A binder for this site on an archaeal nicotinamide-nucleotide adenylyltransferase faces a mixed surface of strands, helices and loops, where hydrophobic side chains lie among charged and polar groups. Covering hydrocarbon is generally favorable, but a polar group stripped of water needs a new partner. The problem is to satisfy both with one shape.

The target sequence is: MKRSKPVSLFIGRFQPFHRGHLSALRWIAARSSKVIVAIGSADKGYEPENPFTSSERIRMVRGQLKDAGLLKKCLIAQVTDVNDNNRWVQHVDANVPKYDMAYSNNALVKRLMRKAGREVGAIPFFKRAVYDATKIRGRMRQGREWQARVPRKVLFVLKRMKAEERVRGL

The starting binder is a nanobody: EVQLVESGGGLVQAGGSLGLSCSASGLNFEYSIMGWYRQAPGKQREFVARIIGDWFTEYADTVKGRFTISRDNAKNTVYLQMNSLKPEDTAVYYCSSRQGGLRTYWGQGTLVTVSS

This is the structural model for those sequences.
Amino acid sequence: MKRSKPVSLFIGRFQPFHRGHLSALRWIAARSSKVIVAIGSADKGYEPENPFTSSERIRMVRGQLKDAGLLKKCLIAQVTDVNDNNRWVQHVDANVPKYDMAYSNNALVKRLMRKAGREVGAIPFFKRAVYDATKIRGRMRQGREWQARVPRKVLFVLKRMKAEERVRGL
Amino acid sequence: EVQLVESGGGLVQAGGSLGLSCSASGLNFEYSIMGWYRQAPGKQREFVARIIGDWFTEYADTVKGRFTISRDNAKNTVYLQMNSLKPEDTAVYYCSSRQGGLRTYWGQGTLVTVSS
Repeated sequence: MKRSKPVSLFIGRFQPFHRGHLSALRWIAARSSKVIVAIGSADKGYEPENPFTSSERIRMVRGQLKDAGLLKKCLIAQVTDVNDNNRWVQHVDANVPKYDMAYSNNALVKRLMRKAGREVGAIPFFKRAVYDATKIRGRMRQGREWQARVPRKVLFVLKRMKAEERVRGL
Repeated sequence: EVQLVESGGGLVQAGGSLGLSCSASGLNFEYSIMGWYRQAPGKQREFVARIIGDWFTEYADTVKGRFTISRDNAKNTVYLQMNSLKPEDTAVYYCSSRQGGLRTYWGQGTLVTVSS
């Protein structure tokens, strides 16, 4: 008898989606029957810490999932911010399919999920020092090299939308 | 403004089939969670089915194997094919949409009556 693999939730802002996110997602997908890739702060865009809209982030993620051969296994969802941590997990659950396991690199997200009784998985082997969305956005702002830190399909989207100009103007 | 308009309701004999559709406007349909709920007289509105993206579907246990949800992104339309209908499927059926926020958008509903 073969046991079903869990449905996994991977939630993050993806501002932008970077190689660290791709590595985590590949690892999660290998252990899952389906993966819900939830784009957090979906109501944010054109601000210093959230320069890219949810539609732009969806295009980055979808393009890279297709390139990675993961598009059929993954589902992209959107979740806006709420100002009340006590309501946050209910808010997520209303906007994604049922899931068995949650994954995030964000300590608050993990804590809130555990407090609500959700099973939270560990993402082993993750290197955060180089693949950090805040550092990538900073390098865009400063005109420093950032392109090697994002996957090829994400790079294509970021260049076409002129992401450096956007970030510098914010 | 978001508008959801259901159609296809009516009277059908037990064991029969009926297809519902819901046209959506004023929203980002491709990335919306689209769904169907129903409300029988004197009961609370209950989940029937939802579809996220192109293929991720969920169904209430009471309708699994009999109902199929699908969507056509080019027409901004979600469908509910209902087969092997039972009298307990009698209800007003509501189309629903969520855009990742706190609000669920609802249609006005379409009545399905399943006669014994």

All structures and binding effects here are model predictions, and experiments might show something different. Numbering runs sequentially along each chain and follows no antibody scheme. Each round is compared with the baseline, the best design so far, and its substitutions carry forward only if it becomes the new baseline. The starting nanobody has no reliable placement on the target.

## Round 1: Two arginines

Q: What follows from R50→A/R98→Q, in the binding loops CDR2 and CDR3?

A: Predicted affinity decreases. Two positive charges are removed, but neither design docks convincingly, so contacts cannot explain the result, and neither substitution can be singled out.

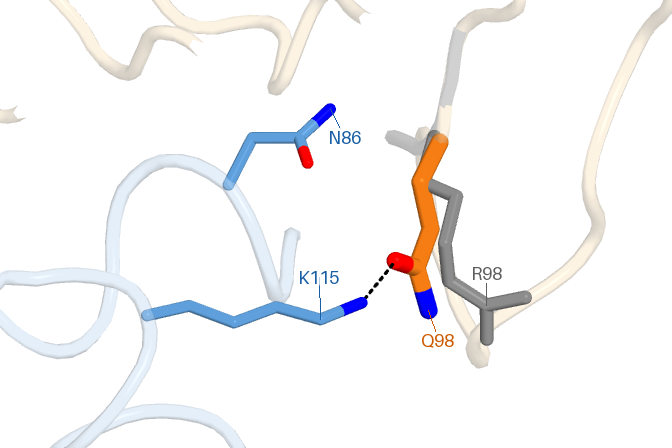
R98→Q near target N86 and K115, with the old binder laid onto the new pose, the old side chain in gray, the new one in orange and target residues in blue. Dashes in these pictures mark polar contacts in a single prediction; the text goes by what most predictions agree on, which may be fewer bonds.

## Round 2: Position 56

Q: What does a larger ring in CDR2, F56→W, do?

A: Predicted affinity increases, and W56 enters the baseline. The binder now has a credible pose, with the tryptophan against target V7, K34, L75 and P97. Its broad indole plausibly suits this mostly hydrophobic patch, where even lysine offers a hydrocarbon stem.

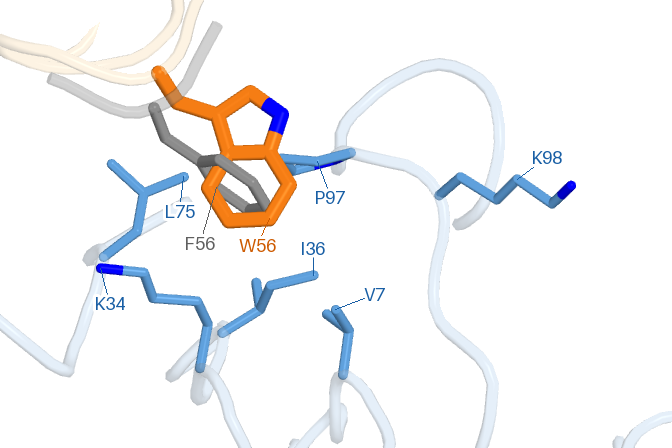
F56→W among target V7, K34, I36, L75 and P97.

## Round 3: Indole to phenol

Q: How does W56→Y compare at the same position?

A: It increases predicted affinity, so Y56 is carried forward. Of the tryptophan's partners, tyrosine keeps only target P97. Elsewhere, binder Y31 gains contact with target I76 and a backbone hydrogen bond to target Q78, while binder R50 replaces binder R98 in bonding to the backbone of target A94. The benefit may come from this wider rearrangement.

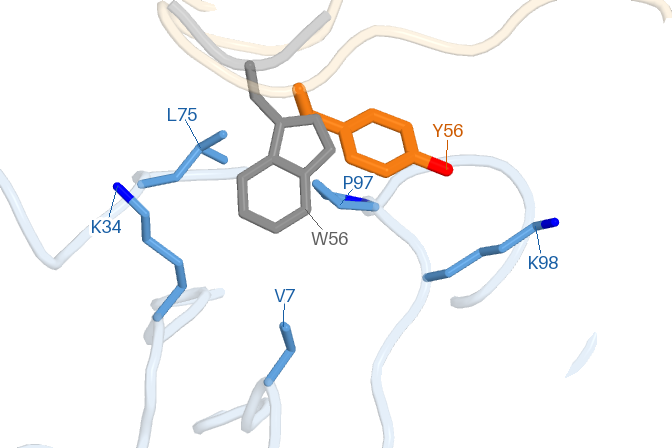
W56→Y with target V7, K34, L75 and P97.

## Round 4: Position 101

Q: What happens when G101→Y adds a ring to CDR3?

A: Predicted affinity decreases sharply. The glycine backbone hydrogen-bonds to target N95, whereas the tyrosine variant has no dependable pose. The loop may need glycine's small size, or backbone angles that other residues adopt poorly.

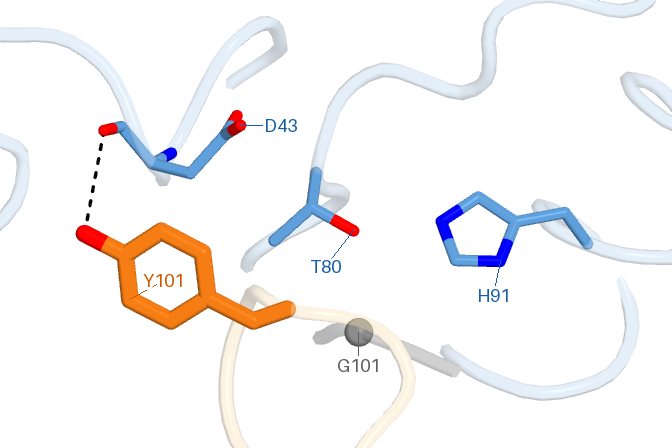
G101→Y with target D43, T80 and H91.

## Round 5: Two tyrosines

Q: How does the binder respond to Y31→H/Y56→L, in CDR1 and CDR2?

A: There is a large decrease in predicted affinity. In the baseline, Y31 rests against target I58 and I76 and hydrogen-bonds to target R62 and, through its backbone, Q78. Binder Y56 meets target P97. With both replaced, docking becomes uncertain. Lost aromatic surface is a possible cause, but the two effects cannot be separated.

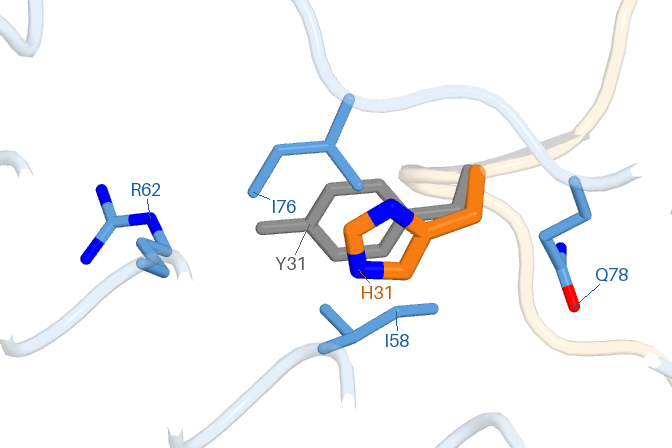
Y31→H laid onto the earlier design's pose, beside target I58, R62, I76 and Q78.

## Round 6: Position 100

Q: What is the effect of an acid in CDR3, G100→D?

A: Predicted affinity decreases steeply. The glycine backbone hydrogen-bonds to target T80, including its backbone, and to target H91 and N95. The aspartate variant cannot be placed reliably. Such a close approach may leave a carboxylate poorly hydrated, or the side chain may distort the loop.

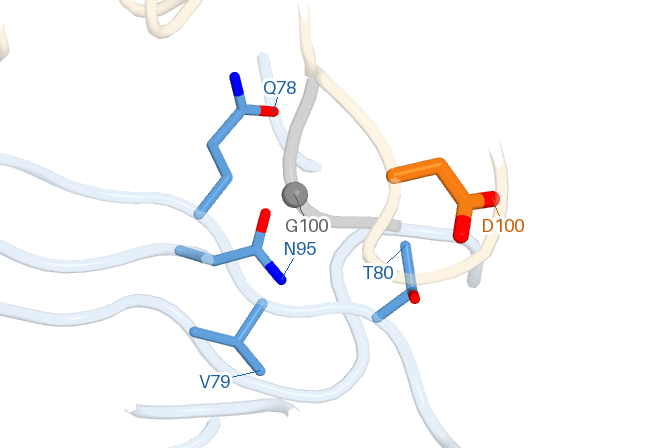
G100→D laid onto the earlier design's pose, near target Q78, V79, T80 and N95.

## Round 7: Position 33

Q: Where does I33→E, in CDR1, take the design?

A: It brings a large decrease in predicted affinity. Isoleucine lies against target N95, and with glutamate no clear pose emerges. Since that asparagine also bonds to the binder's CDR3 backbone, a charge beside it could disturb a closely fitted region.

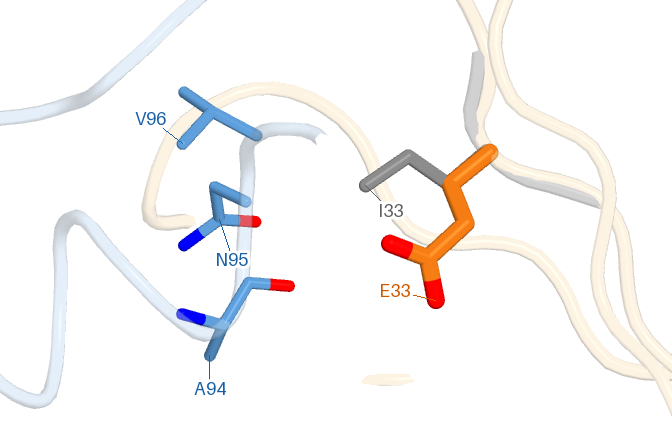
I33→E laid onto the earlier design's pose, beside target A94, N95 and V96.

## Round 8: Position 55

Q: What comes of exchanging aromatics in CDR2 with W55→F?

A: Predicted affinity decreases greatly. Tryptophan covers target K34 and L75, while the phenylalanine variant lacks a trustworthy placement. Aromatic character alone seems insufficient, perhaps because spanning these strand residues takes the reach of an indole.

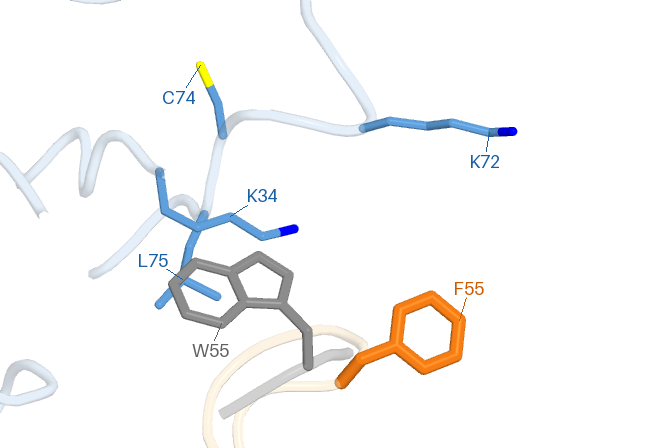
W55→F with target K34, K72, C74 and L75.

## Round 9: Positions 52 and 99

Q: What do I52→F/Q99→S, in CDR2 and CDR3, do together?

A: Predicted affinity increases, and both join the baseline. Isoleucine contacts target L75, V96 and P97; phenylalanine contacts L75, A77 and P97. Binder Q99 only grazes target Q78, and serine stays at the fringe of target Q78 and N95.

Binder R98 now leans on target A94 and takes over the bond to its backbone from binder R50, while binder Y31 loses its backbone bond to target Q78. A ring on the hydrophobic patch is an appealing explanation, but the serine may contribute too.

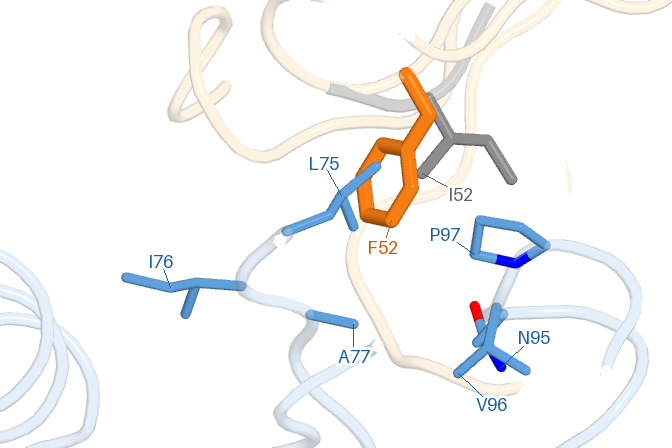
I52→F among target L75, A77, V96 and P97.

## Round 10: Positions 28 and 55

Q: How does N28→H/W55→Y, in CDR1 and CDR2, fare?

A: The pair decreases predicted affinity. Binder N28 only brushes target I58, while W55 lies on target K34 and L75; neither replacement keeps a consistent contact. Binder Y31 shifts from target I76 to S55, and binder R98 stops leaning on target A94, though binder R50 gains bonds to the target backbone at A94 and V96. Round 8 makes the lost indole the likelier cause, without proving it.

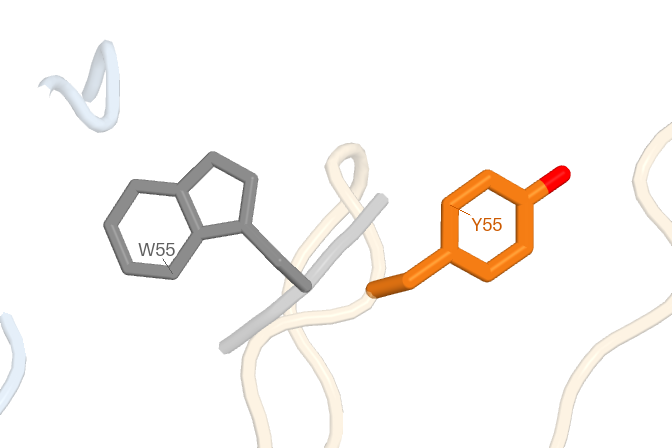
W55→Y, with the old binder laid onto the new pose and no target residue close enough to draw.

## Round 11: A hydroxyl group

Q: What does removing a hydroxyl through Y56→F change?

A: Predicted affinity is about the same, and Y56 stays. Phenylalanine adds target K34 and L75 to the P97 contact, and binder E58 reaches target P97 and the backbone of target K98. Binder Y31 trades its contact with target I76 for a backbone bond to Q78. Added contacts do not necessarily add up to a better design.

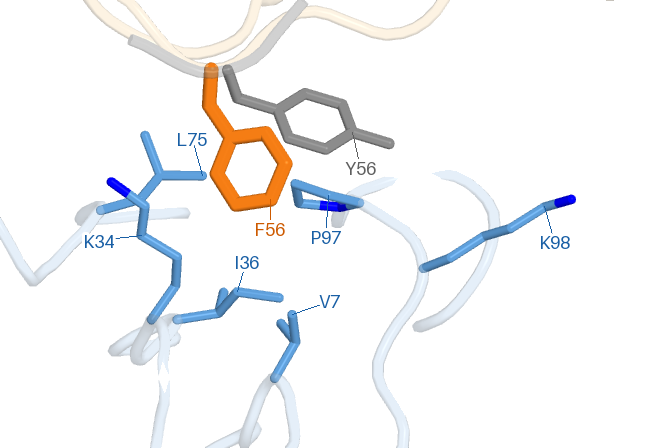
Y56→F with target K34, L75, P97 and K98.

## Round 12: The glycine pair

Q: What results from G100→Q/G101→T, two uncharged polar substitutions in CDR3?

A: Predicted affinity decreases markedly. Between them, the glycines make backbone hydrogen bonds to target T80, H91 and N95, and the variant has no well-defined pose. Neither substitution is isolated, but the result suggests that this segment is sensitive to shape even without added charge.

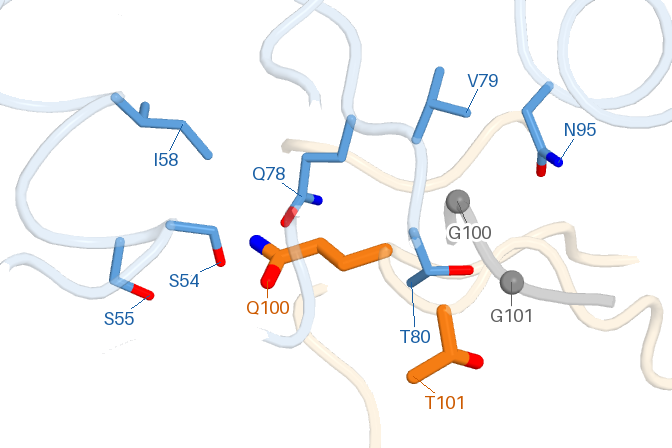
G100→Q/G101→T laid onto the earlier design's pose, near target Q78, V79, T80 and N95.

## Round 13: Position 102

Q: How does L102→F, further along CDR3, turn out?

A: It leaves predicted affinity essentially unchanged, so the baseline keeps leucine. Both side chains meet target H91. Phenylalanine also reaches target V82, and binder Y31 regains its backbone bond to target Q78. Either hydrophobic side chain appears adequate here.

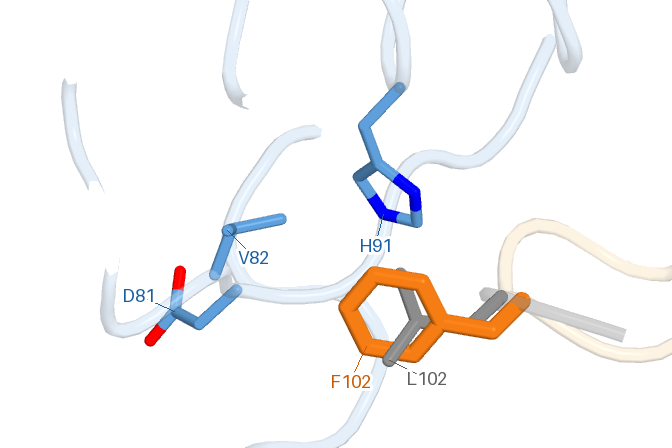
L102→F beside target D81, V82 and H91.

## Round 14: Phenol to indole

Q: With binder F52 and S99 in place, what does Y56→W do?

A: Predicted affinity increases, and W56 returns to the baseline. Where tyrosine meets only target P97, tryptophan also spans V7, K34, I36 and L75. Binder W55 adds target K73, and binder E58 engages target P97 and the K98 backbone. Binder R98 loses its side-on contact with target A94, and binder G100 its bond to target H91.

This reverses the preference of round 3. The two backgrounds differ only at binder positions 52 and 99, so the best ring seems to depend on its surroundings, perhaps on F52, which shares the patch.

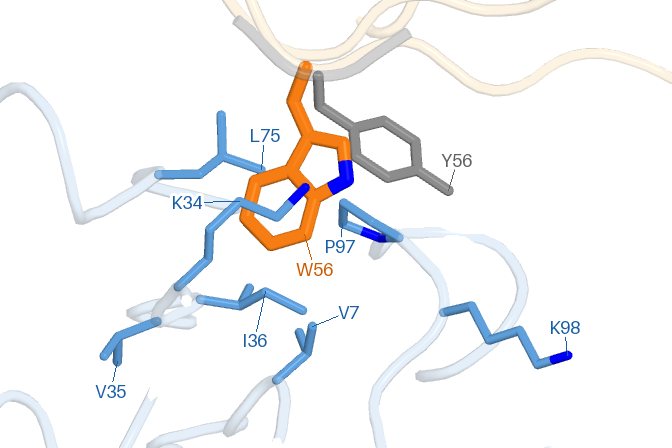
Y56→W among target V7, K34, I36, L75 and P97.

## Round 15: Position 52

Q: What happens when F52→M puts a flexible chain in place of a CDR2 ring?

A: A large decrease in predicted affinity follows. Methionine retains target L75 and P97 but loses V96, which phenylalanine touches in this baseline, while binder G100 regains its bond to target H91. These modest changes hardly explain so large an effect, though a rigid ring may support the patch better.

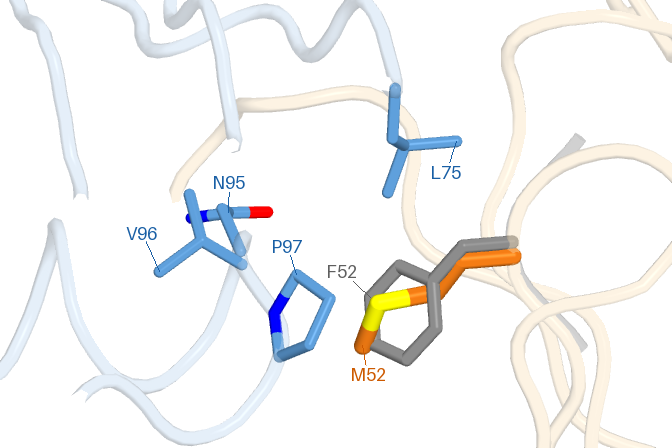
F52→M with target L75, N95, V96 and P97.

## Round 16: Position 53

Q: What does a branched side chain in CDR2, G53→V, bring?

A: Predicted affinity decreases strongly. Glycine makes glancing contact with target L75, and valine similarly faint contact with target I76. Binder W55 comes away from target L75, although binder R50 gains a bond to the target A94 backbone. Valine may reshape the loop that positions the tryptophan.

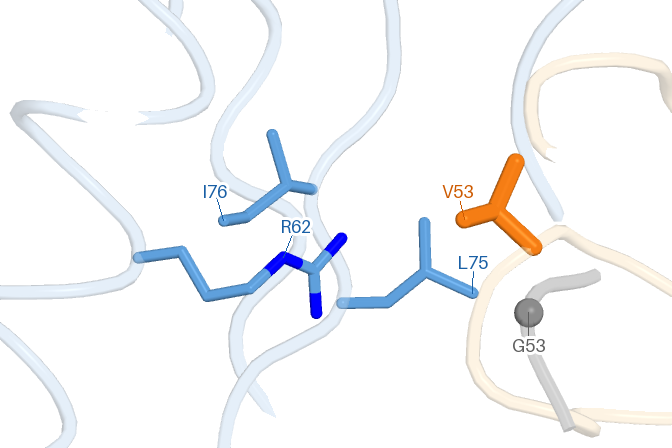
G53→V near target R62, L75 and I76.

## Round 17: A ring at 100

Q: How does G100→Y in CDR3 compare with the baseline?

A: Predicted affinity decreases. Tyrosine lies against target A42, Q78 and T80 and keeps a backbone hydrogen bond to T80, so a large residue can be accommodated. However, glycine's backbone-to-backbone pairing with target T80 and its bond to N95 disappear, and binder L102 leaves target V82. The new surface apparently fails to repay those losses.

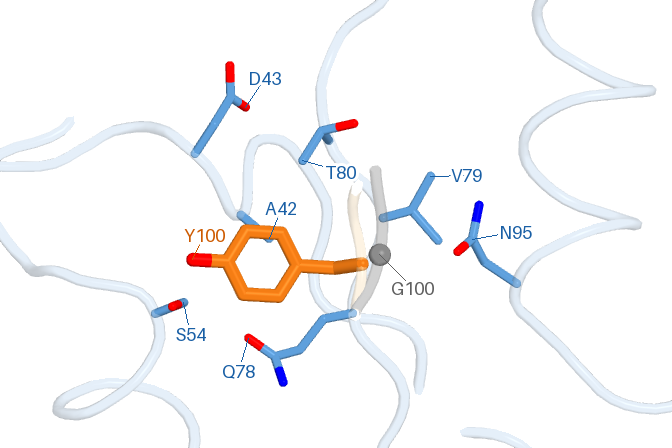
G100→Y among target A42, Q78, T80 and N95.

## Round 18: Position 31

Q: What is the effect of a positive charge in CDR1, Y31→K?

A: Predicted affinity holds roughly steady, and Y31 remains. The ring's contact with target I58 gives way to a hydrogen bond from lysine to target S55, and binder R50 gains a bond to the target A94 backbone. The polar contacts may compensate for the hydrophobic one.

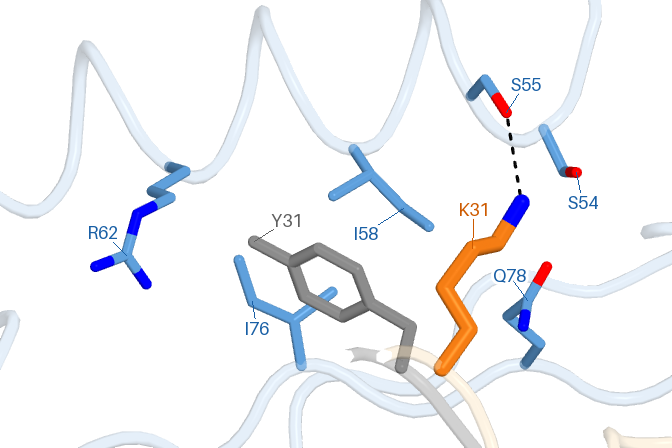
Y31→K with target S55, I58, R62 and I76.

## What this target wants

The best design overall comes from round 14 and carries I52→F/F56→W/Q99→S. Its predicted affinity is far above that of the start, and its interface is modelled with confidence.

Its sequence is: EVQLVESGGGLVQAGGSLGLSCSASGLNFEYSIMGWYRQAPGKQREFVARIFGDWWTEYADTVKGRFTISRDNAKNTVYLQMNSLKPEDTAVYYCSSRSGGLRTYWGQGTLVTVSS

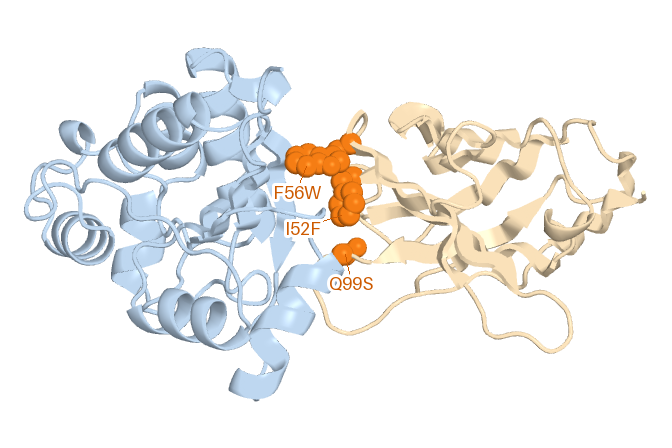
The final complex, with the target in pale blue, the binder in pale orange and side chains that differ from the start as orange spheres.

The predictions favor broad aromatic coverage of the target patch around K34, L75 and P97. CDR2 supplies it with phenylalanine at 52 and tryptophans at 55 and 56, although the preference at 56 depends on the rest of the binder. Glycine at 53 may preserve that loop's shape, and binder E58 adds a hydrogen bond at the patch's edge.

Around target T80 and N95, the predictions favor close backbone hydrogen bonding from binder G100 and G101. Hydrophobic binder I33 lies against N95, and binder R98 bonds to target A94 and N95. There is more latitude at binder 31, where tyrosine and lysine fare alike, and at 102, where leucine and phenylalanine do.

The predictions argue against adding side chains at binder 53, 100 or 101, placing an acid at 33, shrinking the ring at 55, or exchanging the ring at 52 for methionine.